# Side-chain substitutions in a minibinder for an ADP-ribosyltransferase

The target was an NAD(+)--protein-arginine ADP-ribosyltransferase from Pseudomonadota.

Target sequence: MTLDKFRIIAQQKCWGSYATSLLHDAGAVSEVRDSFGTYWIEAGHVMREQIADDQLLVRLLRRILCPYTGTSMELYRGENRSRWQNHSIGLAWTSSIETARMFGGGLNAVQSGGVLLKASFKPETIISGPNDHSKYLGEDQYTIDPFFLSDLSVVEFFPPTR

Starting binder sequence: MDAFERIRELLKVQGAEAGLTEKQFEKALHNLFVSYDSAGINDDTTDEEIEEFIEIAIKEVQQ

Predicted starting complex, target first:
Amino acid sequence: MTLDKFRIIAQQKCWGSYATSLLHDAGAVSEVRDSFGTYWIEAGHVMREQIADDQLLVRLLRRILCPYTGTSMELYRGENRSRWQNHSIGLAWTSSIETARMFGGGLNAVQSGGVLLKASFKPETIISGPNDHSKYLGEDQYTIDPFFLSDLSVVEFFPPTR
Amino acid sequence: MDAFERIRELLKVQGAEAGLTEKQFEKALHNLFVSYDSAGINDDTTDEEIEEFIEIAIKEVQQ
């Protein structure tokens, strides 16, 4: 039900205004938190694009997602090479190099090829860790703060898959 | 229909043809949703092109 609402908001291209309303409605957060987390994992790029303001996005994510309370981590991301070159790196990173390599060498390597990225993240730069949905999928997805994406290492390049 | 819905509908057909289990279908669908923008898939992309993208996801979950 709530996932359908989020998808309709995306179809209407209204995540910008909706994000603003959520930030002003403290009472609604707990009611939508779990469904929001699932939608963020599935469609975070759509949300980020429509919000078009990473400061607003980070405020929203830190408000709604379960805060990360663990230690520093080394995380990986399989990214599209063109996106990496254009400084448009996604916020979903994983502790599983194998999962990141799969994306970087497969779905994310369409057209321009892919890249396997590695970085170390202090706890304050990780917004949230894996939820039950991410664990069910075997991805161990962490959401990182885009304002702390620095000192990335390229581990591997992949040829275009199509 | 938008690219999100077209991917879901086409995966239902291709996934059934490939014999995906329910968990494999869910995994493939998730992988497609998080990646289709990187693949340059949008509302103007043909079904044939989307089907090629879906085939990558099916192969990945059947490994």

All structures and binding effects described here were predicted by computation, and none was measured experimentally.

## Binder helices 2 and 3 around the target's Met102 and Leu107

Round 1 introduced I56N into helix 3, and the variant was predicted to bind less strongly than its parent, the starting design. Ile56 had rested against the target's Gly106, Leu107 and Arg162, whereas Asn56 only grazed Leu107. The binder's Phe53 also lost contact with target Val110. A polar amide was probably a poor replacement for a branched hydrocarbon on this largely nonpolar patch, and the parent was kept.

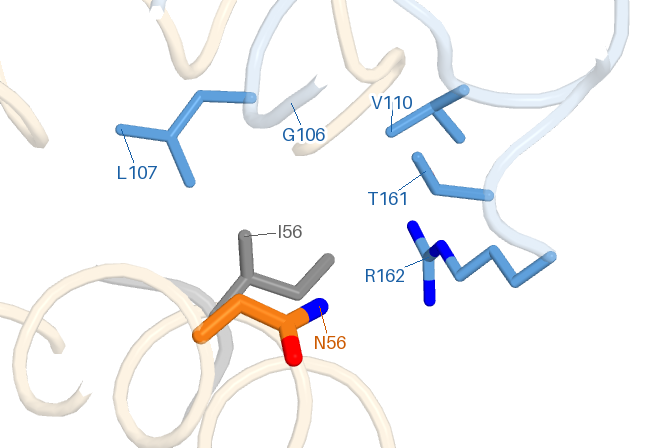
I56N beside target Gly106, Leu107 and Arg162, with the old side chain in gray, the new one in orange and target residues in blue. Here and below, any dashes link polar atoms that lie close in one sampled model; only those that persist from model to model count as bonds in the text.

In round 2, N31I in helix 2 had a neutral influence on predicted binding. Asn31 had touched the target's Phe103, and isoleucine reached Met102 as well. Elsewhere, hydrogen bonds formed from binder Lys23 and Ser38 but disappeared from Glu26, Lys27 and His30. These gains and losses may have cancelled, and Asn31 stayed.

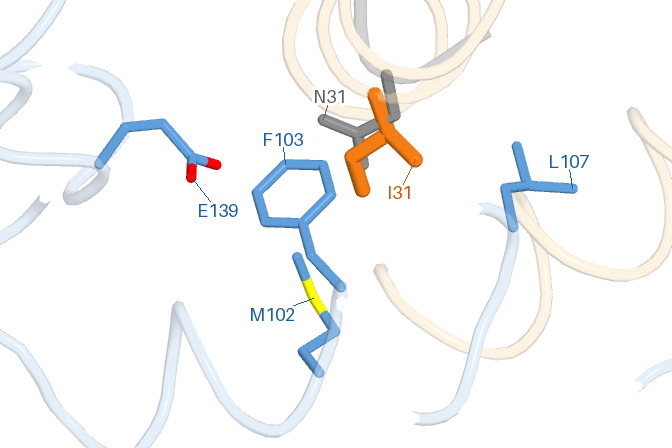
N31I with target Met102, Phe103, Leu107 and Glu139.

Round 3 assessed L32M, whose modelled binding was on par with the parent's. Leu32 had scarcely reached the target's Leu107, while the longer methionine lay against it. However, the binder's Phe53 and Ala57 lost their contacts with that same leucine, which suggested that packing had mostly been redistributed. The substitution was not retained.

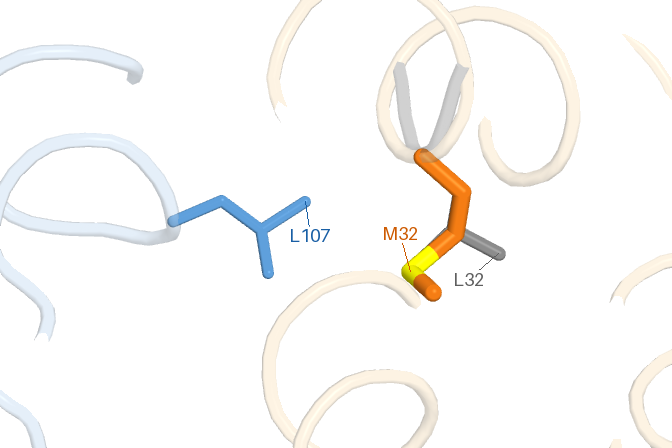
L32M next to target Leu107.

After E60Q in round 4, predicted binding improved. Glu60, in helix 3, had leaned on the target's Met102. Gln60 preserved that contact and added a hydrogen bond to the Met102 backbone. Glutamine is close to glutamate in size, but its amide can donate a hydrogen bond, which a charged carboxylate cannot. This plausibly accounted for the gain, and the variant became the parent.

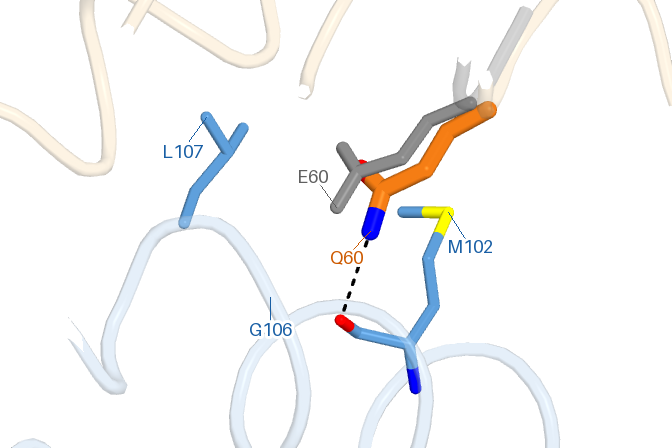
E60Q with target Met102, Gly106 and Leu107.

Round 5 made E49D in helix 3, with no appreciable effect on computed binding. Neither glutamate nor the shorter aspartate held a lasting contact with the target, and the negative charge was conserved. The parent kept Glu49.

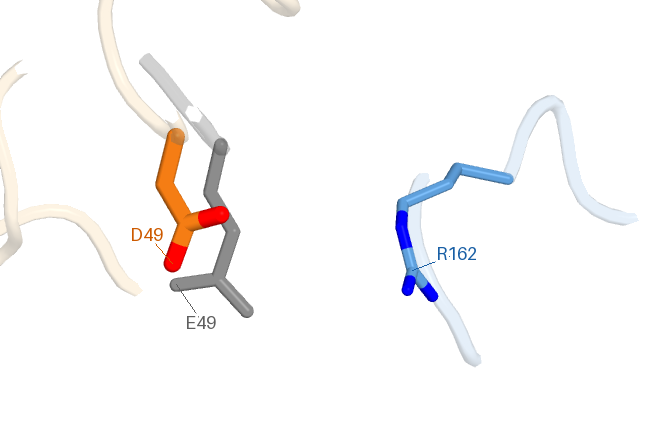
E49D shown with target Arg162.

## Binder helix 2 from Glu26 to Leu32

The K27I variant of round 6 was predicted to bind about as strongly as the parent. Lys27 had donated a hydrogen bond to the backbone of the target's Leu137, and isoleucine made a nonpolar contact with that residue instead. The two ways of engaging Leu137 appeared roughly equivalent, and Lys27 remained.

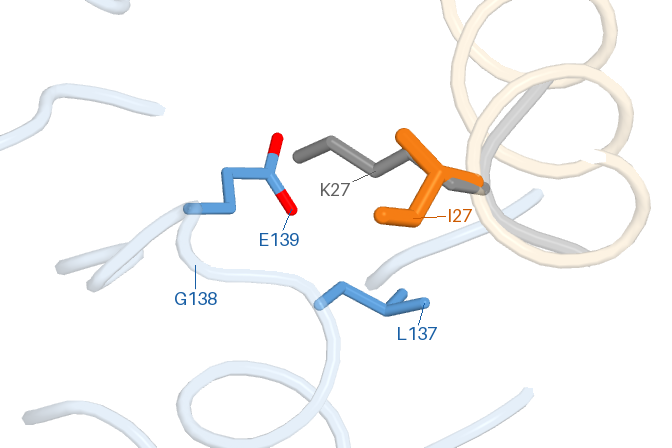
K27I beside target Leu137, Gly138 and Glu139.

In round 7, L32W strongly disfavored binding in the model. Leu32 had only brushed the target's Leu107, yet with tryptophan there the binder could not be placed reliably, leaving no new contacts to interpret. Because flexible methionine had been tolerated, the bulk and rigidity of the indole ring were a possible cause. The variant was discarded.

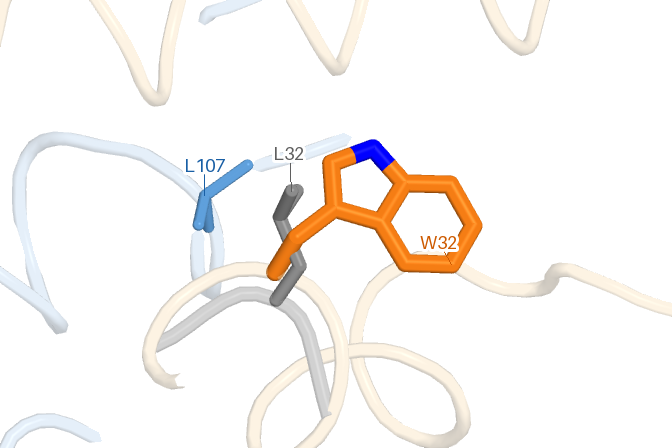
L32W shown with target Leu107.

Round 8 examined E26Y, and its predicted binding was weaker than the parent's. Glu26 had lightly touched the target's Tyr136 and Leu137, but Tyr26 found no stable partner. Binder Lys27 gained a salt bridge to target Glu139, while binder Phe33 lost contact with target Glu42. The aromatic ring seemed to offer nothing in return for the small disturbance, and Glu26 was kept.

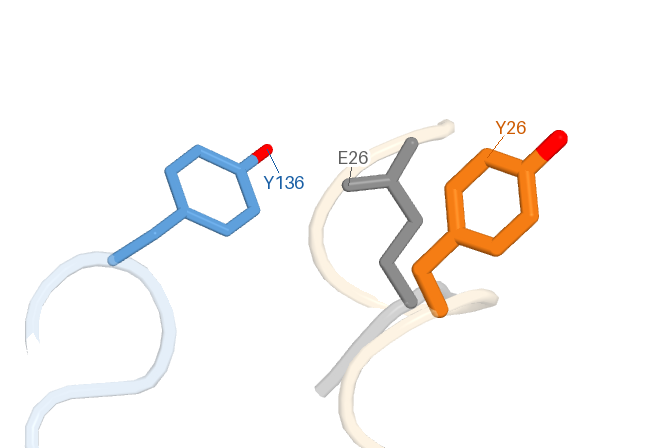
E26Y near target Tyr136.

## The C-terminal part of binder helix 2

After S38A in round 9, modelled binding remained comparable. Ser38 had contacted the target's Asn108 and made a backbone hydrogen bond to Asn80, whereas alanine simply sat against Asn80. The serine hydroxyl therefore looked dispensable in this parent, but its removal brought no advantage and was not carried forward.

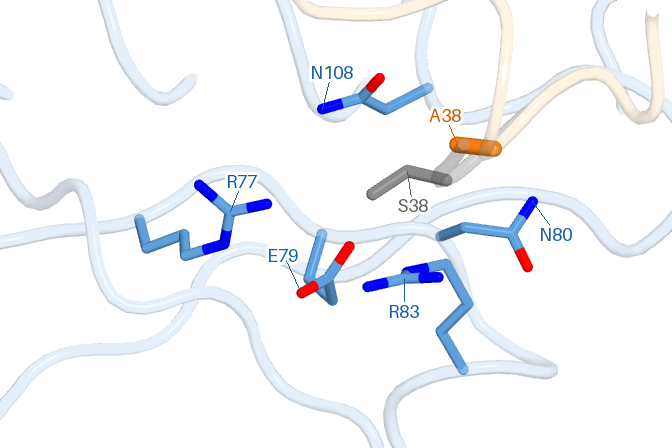
S38A among target Arg77, Asn80, Arg83 and Asn108.

Round 10 introduced A39K, and the prediction was unfavorable. The methyl group of Ala39 had fitted against the target's Val110. Lysine made no persistent contact, and the binder's Phe53 and Ala57 came away from target Leu107, although binder Leu32 now met it. A long, charged side chain apparently did not suit this small nonpolar contact, so alanine stayed.

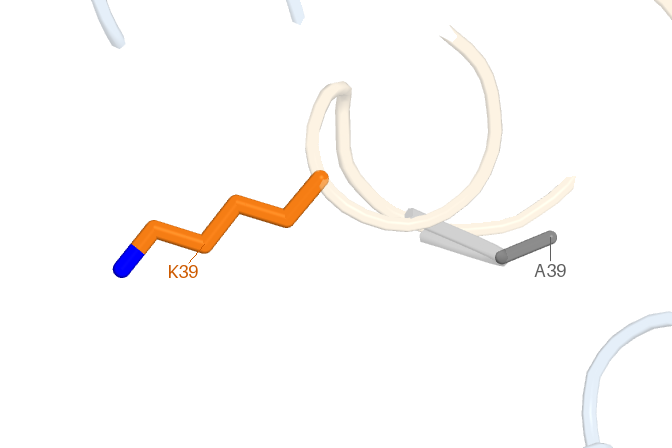
A39K with the old binder laid onto the new pose and no target residue close enough to be drawn.

In round 11, the V34I variant was computed to bind less strongly than the parent. Val34 had lain against the target's Phe103, and isoleucine added contact with Glu42. New polar interactions appeared elsewhere, but binder Tyr36 lost target His45, and binder Ser38 lost its backbone hydrogen bond to target Asn80. One extra carbon may have been enough to change how the helix sat. Valine was retained.

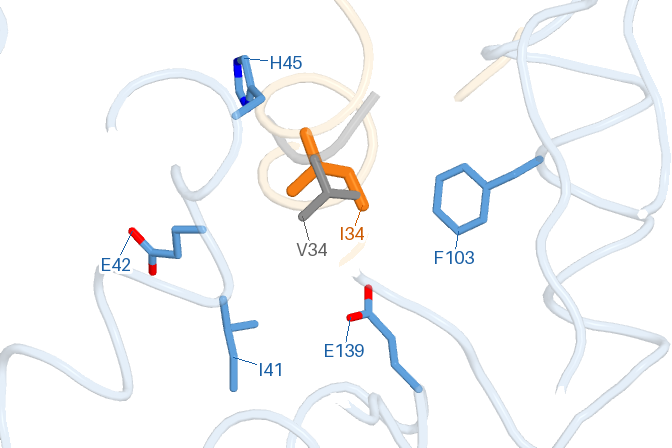
V34I with target Ile41, Glu42, His45 and Phe103.

S38D, in round 12, disfavored predicted binding. In place of serine's backbone hydrogen bond to target Asn80 and contact with Asn108, Asp38 pressed against Asn80 and formed a salt bridge with target Arg83. However, the binder's Asp37 lost its own bridge to Arg83, and the new carboxylate lay near the target's Glu79. Since alanine had been tolerated, the likely problem was charge: aspartate took over a neighbor's partner while adding repulsion. The parent was unchanged.

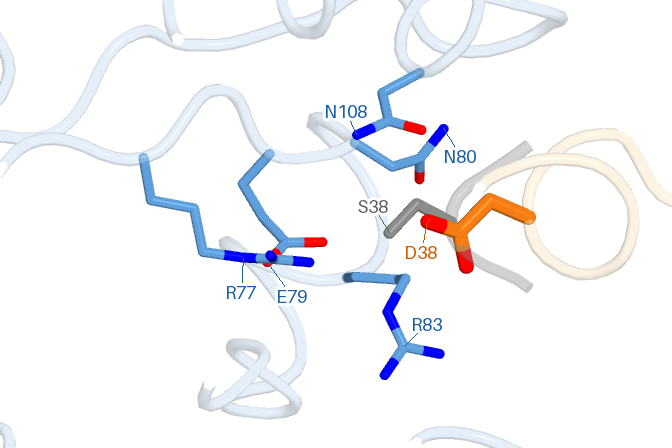
S38D among target Glu79, Asn80 and Arg83.

Round 13 assessed S35M, whose expected binding was far weaker than the parent's. Ser35 had nestled against the target's Leu107 and hydrogen-bonded to Asn108. The methionine variant gave no dependable bound arrangement, so its contacts could not explain the result. One reasonable inference was that the site lacked room for a long side chain. Serine was kept.

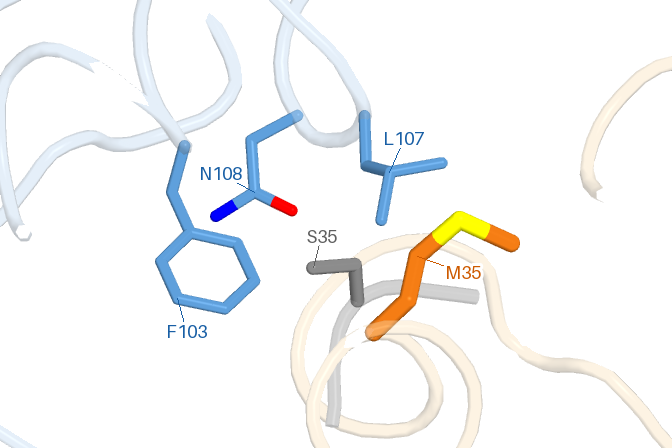
S35M shown with target Phe103, Leu107 and Asn108.

## Side chains facing the target's His45, His133 and Leu107

After Y36M in round 14, predicted binding improved greatly. Tyrosine and methionine at this helix 2 position both lay against the target's His45. Elsewhere, binder Val34 gained contact with target Ile41, and binder Ala39 lost target Val110. These modest changes did not explain so large an effect, although a slimmer, flexible side chain may have let the helix settle more comfortably. This variant, carrying Y36M/E60Q, became the parent.

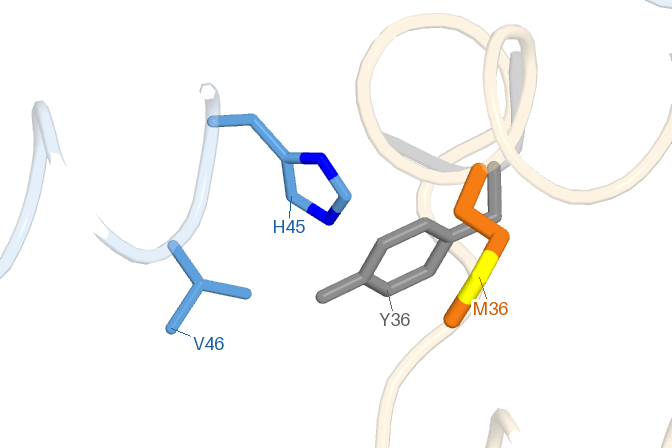
Y36M beside target His45 and Val46.

Round 15 made H30W in helix 2, with essentially no effect on modelled binding. His30 had hydrogen-bonded to the target's Glu42, His133 and Glu139. Tryptophan gave up those bonds and spread across target Ile41, His133, Ser134, Leu137 and Glu139. Broader packing seemed to compensate for the polar network without surpassing it, and His30 remained.

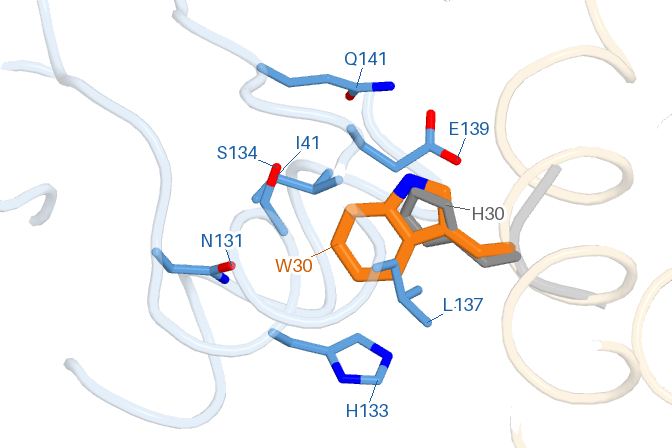
H30W with target Ile41, His133, Ser134, Leu137 and Glu139.

The S35W variant of round 16 was predicted to bind far less strongly than the parent. Tryptophan touched the target's Phe103, Leu107 and Asn108 but lacked serine's hydrogen bond to Asn108. Binder Ser38 also lost its hydrogen bond to target Arg77, and binder Ala57 lost target Leu107. Together with S35M, this suggested that a large residue at position 35 crowded the interface even when it made contacts of its own. The substitution was dropped.

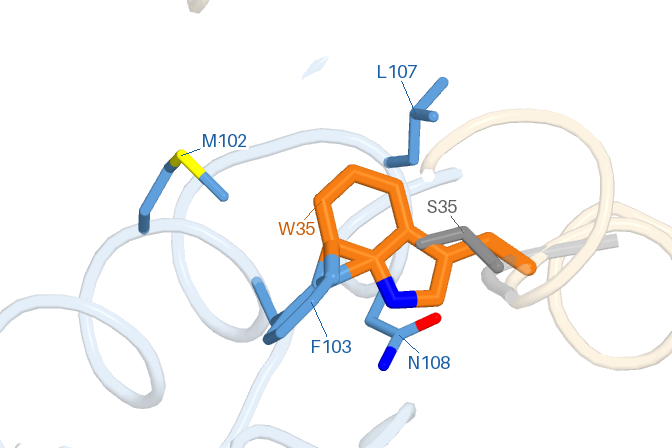
S35W among target Met102, Phe103, Leu107 and Asn108.

In round 17, F53H in helix 3 favored predicted binding. Phe53 had rested on the target's Leu107. Histidine maintained that contact and also reached target Arg162, lying against it and forming a hydrogen bond, while the binder's Glu49 gained a salt bridge to the same arginine. A smaller ring with polar nitrogens probably suited this border between nonpolar and charged surface. The gain came although binder Glu5 lost its salt bridge to target Arg7 and binder Ser35 lost its hydrogen bond to target Asn108. The substitution was kept.

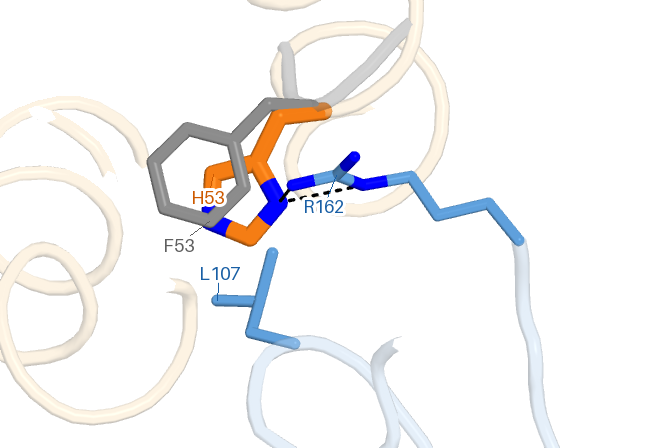
F53H beside target Leu107 and Arg162.

## The interface as a whole

The highest-ranked design carried Y36M/F53H/E60Q and was predicted to bind far more strongly than the starting design, with a confidently modelled interface.

Final binder sequence: MDAFERIRELLKVQGAEAGLTEKQFEKALHNLFVSMDSAGINDDTTDEEIEEHIEIAIKQVQQ

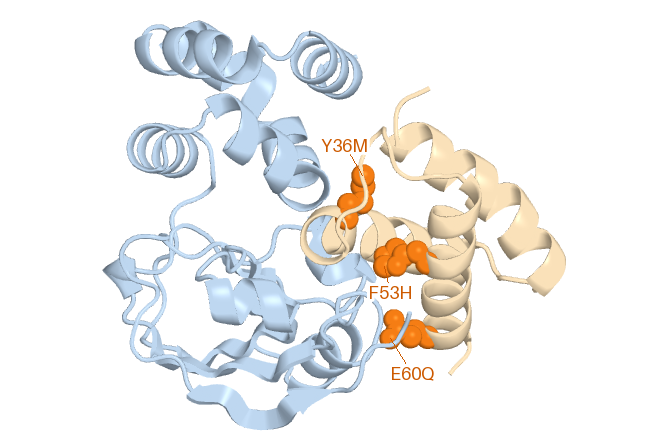
The whole final complex, with the target in pale blue, the binder in pale orange and the side chains that differ from the start as orange spheres.

In the models, binder helix 2 carried much of the interface. Asn31, Val34 and Ser35 met the target's Phe103, flanked by hydrogen bonds from His30 and a salt bridge from Asp37 to target Arg83. The predictions favored compact side chains along this helix: valine at 34, serine at 35, serine or alanine at 38, and alanine at 39. At position 35, small size probably mattered more than the hydrogen bond to target Asn108, which the final design lacked. At position 36, facing target His45, methionine was strongly preferred to tyrosine.

Binder helix 3 covered the target's Met102, Leu107 and Arg162. Here the predictions favored nonpolar isoleucine at 56, between residues able both to pack and to hydrogen-bond: histidine at 53 and glutamine at 60.

Binder positions 27, 30, 31 and 49 tolerated the alternatives tried, as position 32 did methionine, without predicted benefit. The predictions weighed most heavily against large residues at 35 and tryptophan at 32. They also disfavored tyrosine at 26, isoleucine at 34, a negative charge at 38, lysine at 39 and a polar amide at 56.